The starting design was an antibody Fv, modelled against a SAM-dependent methyltransferase from Aeromicrobium, with its loops gathered around a helix and the neighbouring loops near the target's C-terminal end.

Target: MDPSPKLSSRLAEVLDVLPLRPGLRVLEIGGAPGPLARAIAAGVRPTGFVLVVDRSERGTAATERACAAEIRDGLVGVRCSPVESFALEPGEPPYDLALANRVGAFDGRQPAAAAAALEAITAATTPGAPFYIDGRLWT

Starting design: VH: QVQLVQSGAEVRKPGASVKVSCKASGDTSKPAVISWVRQAPGQGLEWMGGILPFLDVTNYAQAFQGRVTITANESTSTAYMELSSLRSEDTAIYYCARWDLLVAVFDYWGAGTLVTVSS VL: DIQMTQSPSTLSASIGDRVTITCRASEGISNYLAWYQQKPGKAPKLLIYKASSLRSGAPSRFSGSGSGTDFTLTISSLQPDDFATYYCQQVYDVPYTFGGGTKLEIK

Structure prediction before any mutation:
Amino acid sequence: MDPSPKLSSRLAEVLDVLPLRPGLRVLEIGGAPGPLARAIAAGVRPTGFVLVVDRSERGTAATERACAAEIRDGLVGVRCSPVESFALEPGEPPYDLALANRVGAFDGRQPAAAAAALEAITAATTPGAPFYIDGRLWT
Amino acid sequence: QVQLVQSGAEVRKPGASVKVSCKASGDTSKPAVISWVRQAPGQGLEWMGGILPFLDVTNYAQAFQGRVTITANESTSTAYMELSSLRSEDTAIYYCARWDLLVAVFDYWGAGTLVTVSS
Amino acid sequence: DIQMTQSPSTLSASIGDRVTITCRASEGISNYLAWYQQKPGKAPKLLIYKASSLRSGAPSRFSGSGSGTDFTLTISSLQPDDFATYYCQQVYDVPYTFGGGTKLEIK
Repeated sequence: MDPSPKLSSRLAEVLDVLPLRPGLRVLEIGGAPGPLARAIAAGVRPTGFVLVVDRSERGTAATERACAAEIRDGLVGVRCSPVESFALEPGEPPYDLALANRVGAFDGRQPAAAAAALEAITAATTPGAPFYIDGRLWT
Repeated sequence: QVQLVQSGAEVRKPGASVKVSCKASGDTSKPAVISWVRQAPGQGLEWMGGILPFLDVTNYAQAFQGRVTITANESTSTAYMELSSLRSEDTAIYYCARWDLLVAVFDYWGAGTLVTVSS
Repeated sequence: DIQMTQSPSTLSASIGDRVTITCRASEGISNYLAWYQQKPGKAPKLLIYKASSLRSGAPSRFSGSGSGTDFTLTISSLQPDDFATYYCQQVYDVPYTFGGGTKLEIK
């Protein structure tokens, strides 16, 4: 597994608050280009998983390149989707933990977008799963 | 269900400030927008601004930018609206309204706080 | 800012009439529109959310339709309790603007 790139101080602070343990399934909204996903993967291995969901095709391609080793090991997945329309695929297990960092749906301007994003994340996670927005726990 | 209880009527002189409170009780656990809406005598509803406490974001209508401050204390489930540099045309009933985001509407309203601005 | 144009401003009608009130947004707001009823001296009361969803406890004679920019509130058979002022509000983008209101009066 390649060494993780150094996290920014902002992302290191986000990582520090996450209750990571081996085996968790983690949903990362807006996680391109992948440095936090690699760190999360390290915290949930060997049996855990982190899905990076990002609206940017360029960003998701960059994430796939940056996390290539973790993808091969089954620790990281990448999906190109806006959060508002994100849904579990048939047979996909729900996620135990979700986070979003600097996602436009949560900028406070469009409550319709925030509501749609919250609905999508709630539908994709286990009941009571913690959700962190910009490093703050929302429950 | 949620109930919103607002502070009592206020009388002020032009140039003063007023601060109105809005305390929520009941099921306040859901993410919400808390808005302040005013209604001058015989007039329609005017959105002044709102706060999304779970995002720590506050937005103001342009007409009130620089004169209104909206805050919230999540531990007491209380929102506040302060309007400064009062004028006689600020005489109105001031409502707080709570909109639960998963419903996408303003669903709960306070009874209103009359603010009278007179010489 | 998204302007909400509500019409008519005043409407006279008789008990039993079918009443239609319209609201137009200056730009697309999807279905993020609410309808409120307000009686004198009282706070507004939600009737319809997401353009067409009836609030629990509201009378079934109220219905809403539309999406995008053009929206309608309909009262299928007017009752005495329905004489009030009605407002639309968009909740799509800040500032969350209201329509000018429609005062519904007894004919």

All structures and outcomes here were computed rather than measured, so they are plausible but unconfirmed. HC and LC mark the antibody's heavy and light chain residues, and residues without a prefix belong to the target. Numbering runs sequentially along each chain.

The heavy chain covered a hydrophobic patch. HC F54 lay against L118, I133 and W138, with HC P31, HC L55, HC L101 and HC L102 sharing that surface. HC W99 and LC Y96 met P111, and LC Y32 rested on A112. Just before the helix, R109 formed a salt bridge with LC D93 and a backbone hydrogen bond with LC V94. Each candidate was built on the best design so far, called the reference, and compared with it.

The first candidate combined LC V91A and LC Y92L, replacing residues that only grazed the stretch from R109 to A112. The predicted binding outcome was a gain, and both replacements were kept. Both positions now made backbone hydrogen bonds to A112, and elsewhere HC E74 paired with R136. Smaller side chains may have let the loop settle closer to the start of the helix.

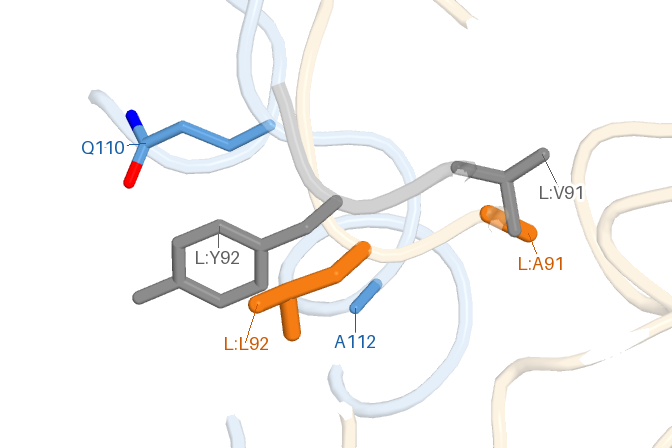
LC Y92L and LC V91A near Q110 and A112, with old side chains gray, new ones orange and target residues blue. Only one of the repeated predictions is pictured each time, with dashes for its possible hydrogen bonds; the text counts only contacts that most of the models share.

Next came HC F54I, LC D93E and LC V94I. The phenylalanine lay along R136, L137 and W138, the aspartate by now only brushed the target, and the valine held R109. The modelled complex seemed more tightly bound, and this became the reference. HC I54 kept R136 and W138, while HC L52 and HC L55 also reached W138. The replaced light chain positions behaved much as before. Removing the ring perhaps let neighbouring leucines close around W138, though no replacement was tested alone.

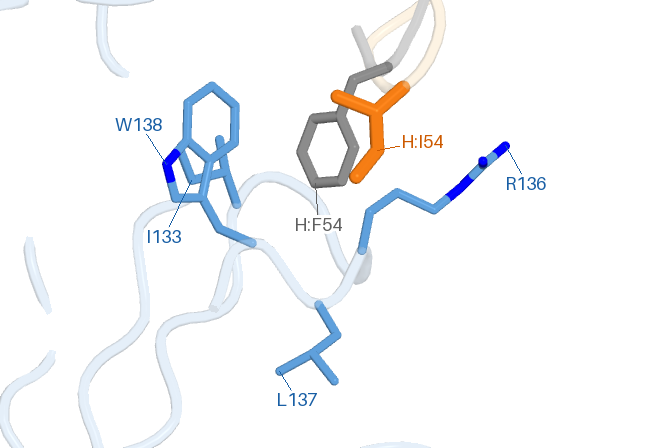
HC F54I beside I133, R136, L137 and W138.

HC L101M and LC Y96L changed a leucine touching W138 and a tyrosine touching P111. The pair was a predicted gain for binding and was carried forward. The methionine stayed on W138, while LC L96 largely withdrew from P111 and LC I94 picked up that contact. Repacking around the proline may have helped, but the contacts offered no clear explanation.

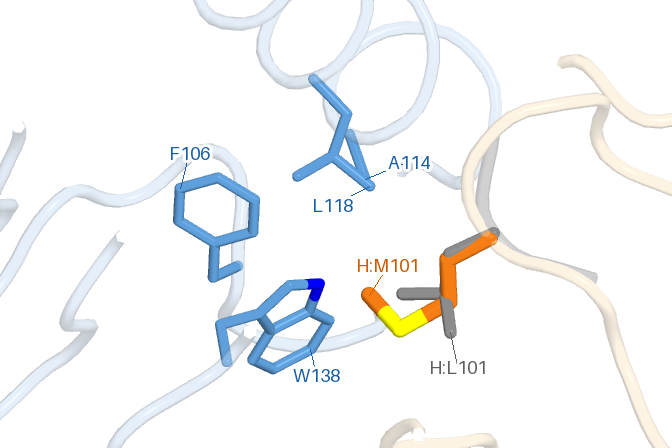
HC L101M among F106, A114, L118 and W138.

HC I54Y and LC Y32R replaced the isoleucine on R136 and W138 and the tyrosine that lay on A112 and hydrogen-bonded to its backbone. Predicted binding was far worse than that of the reference. The arginine gained a salt bridge to E119 but lacked the hydrogen bond. HC Y54 touched I133 and R136, and it lost W138, as did HC L52 and HC L55. Disrupting that hydrophobic cluster plausibly outweighed the new charge pair.

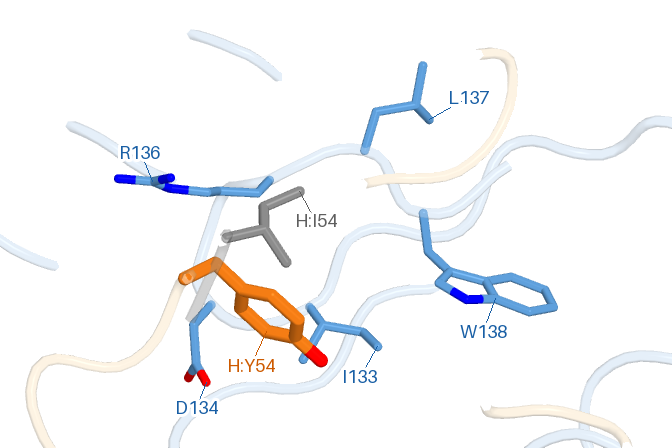
HC I54Y with I133, R136 and W138 nearby.

Another candidate carried HC P31E, HC V57A and LC K50R, at positions that contacted W138, D107 and E119, respectively. Its computed affinity was lower. The arginine preserved the salt bridge to E119, but the glutamate left W138 to pair with R136, and the alanine had no lasting contact. HC L55 also slipped off I133 and W138. Again, a new salt bridge apparently failed to repay lost packing.

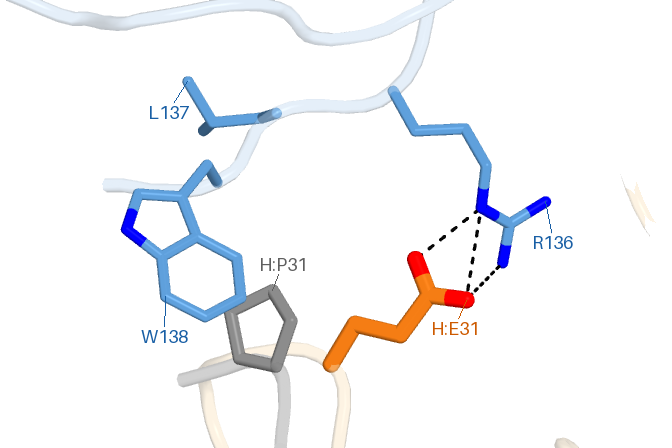
HC P31E near R136, L137 and W138.

HC P31V and LC Y32M replaced the proline on W138 and the tyrosine on A112. Against the reference, the expected outcome was a loss. The valine found no stable partner, and the methionine touched A112 without the hydrogen bond. Both replacements exchanged a rigid ring for something more flexible, and either could have been responsible.

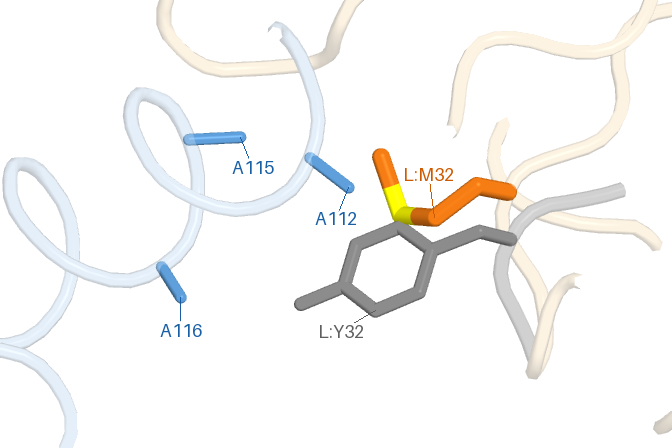
LC Y32M alongside A112, A115 and A116.

HC L102I altered a leucine lying on L118 and E119, while LC Y32F removed the hydroxyl from the tyrosine on A112. The modelled complex seemed about as tightly bound, so the reference stood. The isoleucine kept L118 and the phenylalanine kept A112. The tyrosine's hydrogen bond and the LC K50 salt bridge both disappeared, suggesting that neither was essential.

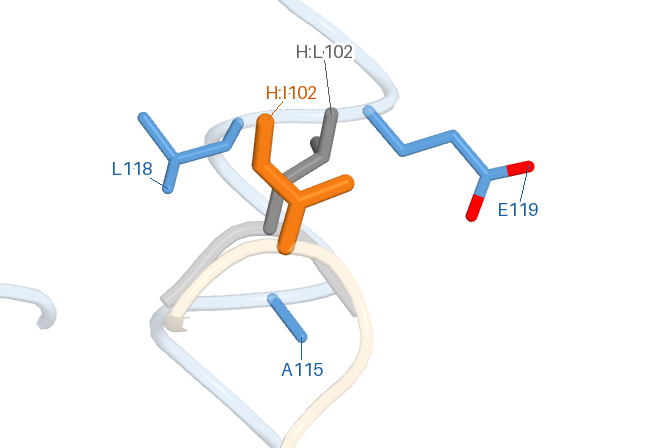
HC L102I facing A115, L118 and E119.

HC L52W enlarged a leucine on W138, and LC L92Y restored the original tyrosine where the backbone bonded to A112. Together they were predicted to be binding-neutral and were not kept. The tryptophan settled on P111, and the tyrosine retained the backbone bond. W138 lost some cover, which new heavy chain contacts with F106, R136 and L137 may have offset.

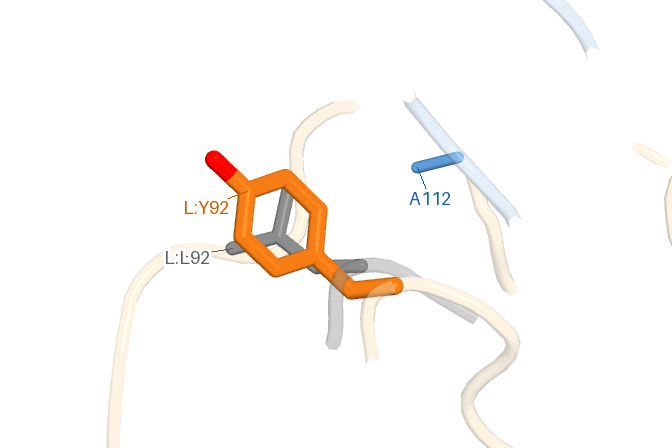
LC L92Y next to A112.

HC L52A shortened that same leucine on W138, and LC A91L enlarged the alanine bonded to A112. Computed binding was far worse than that of the reference. HC A52 lost touch with the target. LC L91 kept its backbone bond but added no packing, and LC I94 came away from P111. A gap beside W138, crowding in the light chain loop, or both could explain the drop.

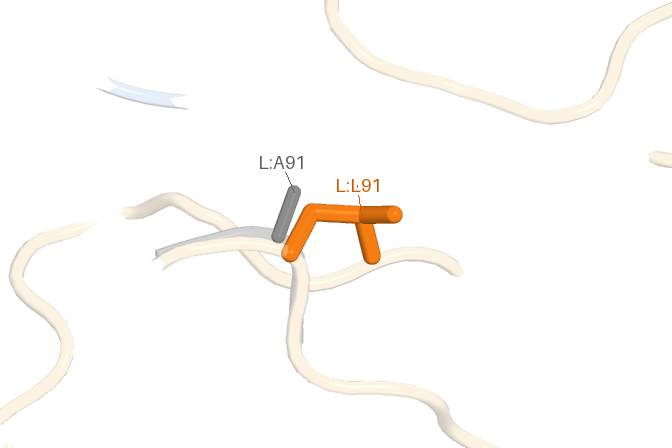
LC A91L, with no target residue close enough to be drawn.

HC I54W, HC W99Y and LC L92F came together. The old isoleucine touched R136 and W138, the tryptophan touched P111, and the leucine's backbone bonded to A112. Predicted affinity was much lower. LC F92 kept its bond, but HC Y99 only skimmed P111, and HC W54 held R136 while losing W138, as its neighbouring leucines also did. The resemblance to HC I54Y suggested that a large ring fitted poorly here, although weaker packing on P111 may also have mattered.

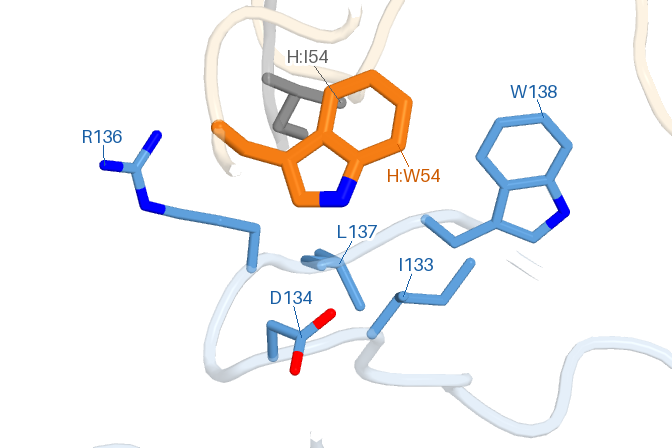
HC I54W beside I133, R136 and W138.

LC Y32V and LC I94V trimmed the tyrosine on A112 and the isoleucine on R109 and P111. The computed binding outcome was a large loss. LC V94 retained the isoleucine's contacts, while LC V32 touched A112 without a hydrogen bond. Since phenylalanine had managed without that bond, the missing ring was a likelier cause, though the shorter side chain at LC 94 could have contributed.

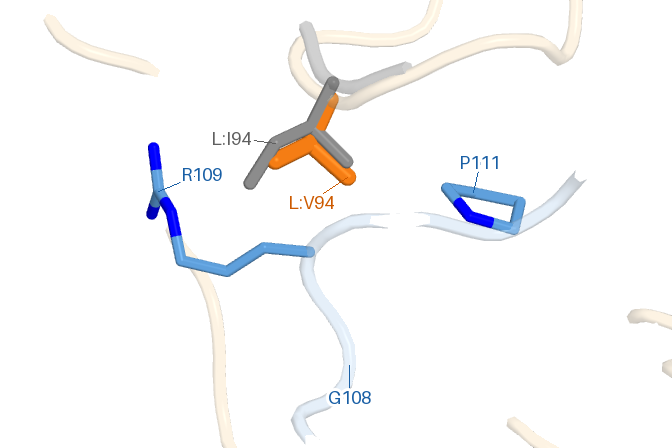
LC I94V near G108, R109 and P111.

HC M101F and LC K50Q replaced the methionine on W138 and the lysine paired with E119. The modelled complex seemed more loosely bound. The phenylalanine reached A114 and L118 as well as W138, but the glutamine made no lasting contact, and HC L102 also lost E119. This candidate alone could not separate the added ring from the missing charge.

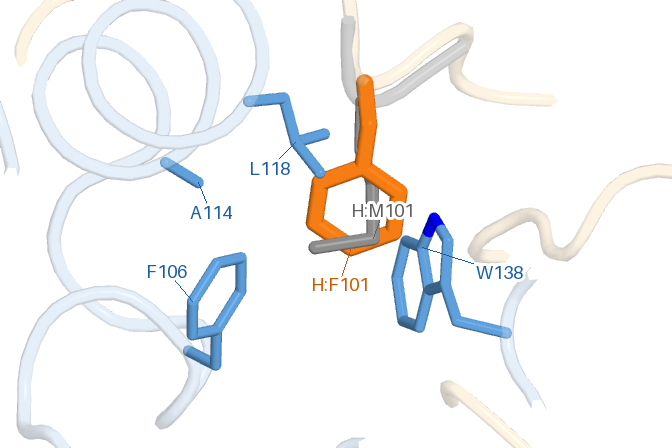
HC M101F among F106, A114, L118 and W138.

HC M101L and LC Y32W changed the methionine on W138 and the tyrosine on A112. The pair was neutral for predicted binding, leaving the reference in place. The leucine held W138, and the tryptophan spread across A112 and A115 without the hydrogen bond. Another aliphatic chain and another aromatic face appeared to be adequate substitutes.

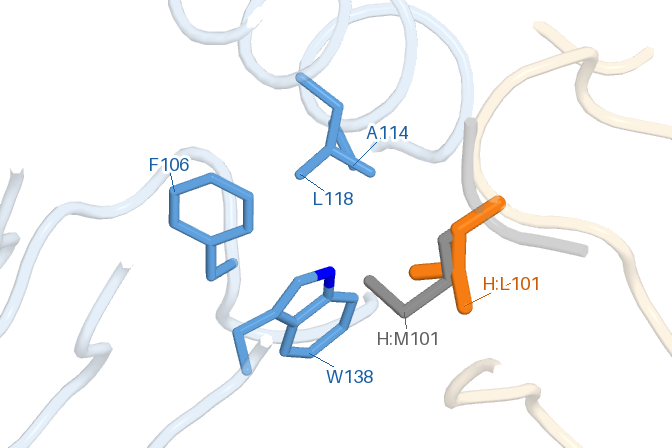
HC M101L with F106, A114, L118 and W138.

LC Y32W, at the A112 contact, was then combined with HC V57I and HC L102R, where the valine touched D107 and the leucine touched L118 and E119. Expected binding was on par with the reference, which stayed. The tryptophan again covered A112 and A115, and the isoleucine kept D107. The arginine exchanged the leucine's packing for a hydrogen bond to T122, possibly an even trade.

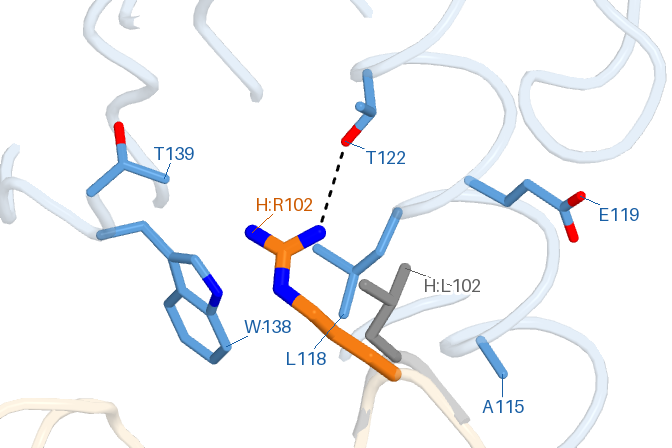
HC L102R near L118, E119 and T122.

HC M101F and LC Y32W revisited the methionine on W138 and the tyrosine on A112. Modelled affinity was lower than that of the reference. The tryptophan added A115 and the phenylalanine added A114 and L118, while HC L102 again lost E119. This candidate differed from the neutral HC M101L and LC Y32W pair only at HC 101, which pointed to the phenylalanine. Its rigid ring probably disturbed nearby packing even as it touched more of the target.

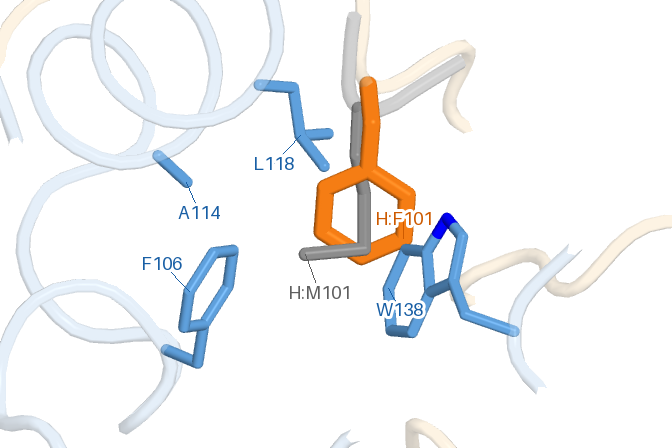
HC M101F beside F106, A114, L118 and W138.

The best design overall was therefore the third candidate, carrying HC F54I and HC L101M with LC V91A, LC Y92L, LC D93E, LC V94I and LC Y96L. It was predicted to bind far better than the start, with a confidently modelled interface.

Final design: VH: QVQLVQSGAEVRKPGASVKVSCKASGDTSKPAVISWVRQAPGQGLEWMGGILPILDVTNYAQAFQGRVTITANESTSTAYMELSSLRSEDTAIYYCARWDMLVAVFDYWGAGTLVTVSS VL: DIQMTQSPSTLSASIGDRVTITCRASEGISNYLAWYQQKPGKAPKLLIYKASSLRSGAPSRFSGSGSGTDFTLTISSLQPDDFATYYCQQALEIPLTFGGGTKLEIK

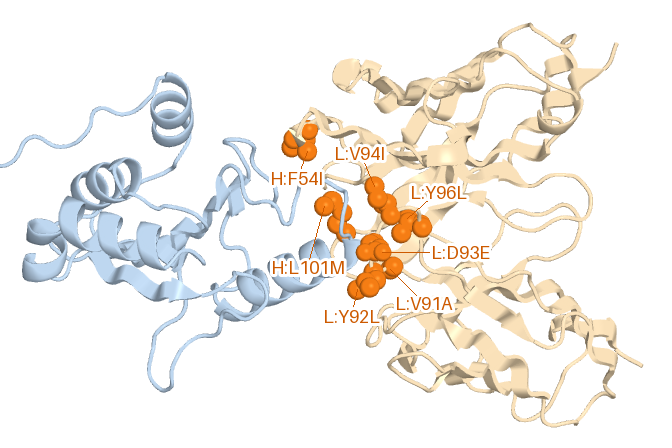
The whole final complex, with the target pale blue, the binder pale orange and side chains that differ from the start as orange spheres.

The predictions favored a binder that gripped both the W138 patch and the stretch from R109 to A112. Around W138, they preferred aliphatic side chains: HC P31, HC L52, HC I54, HC L55, and methionine or leucine at HC 101. Along the other stretch, they favored HC W99 on P111, LC I94 on R109 and P111, and an aromatic ring at LC 32 on A112. The backbone bonds to A112 went best with a small residue at LC 91, while LC 92 accepted leucine or tyrosine. HC 102 also tolerated some variety.

The predictions argued against aromatic rings at HC 54 and HC 101, bulk at LC 91, non-aromatic residues at LC 32, and salt bridges gained at the expense of packing on W138. Because replacements always came in groups, most of these preferences were inferred from patterns across candidates.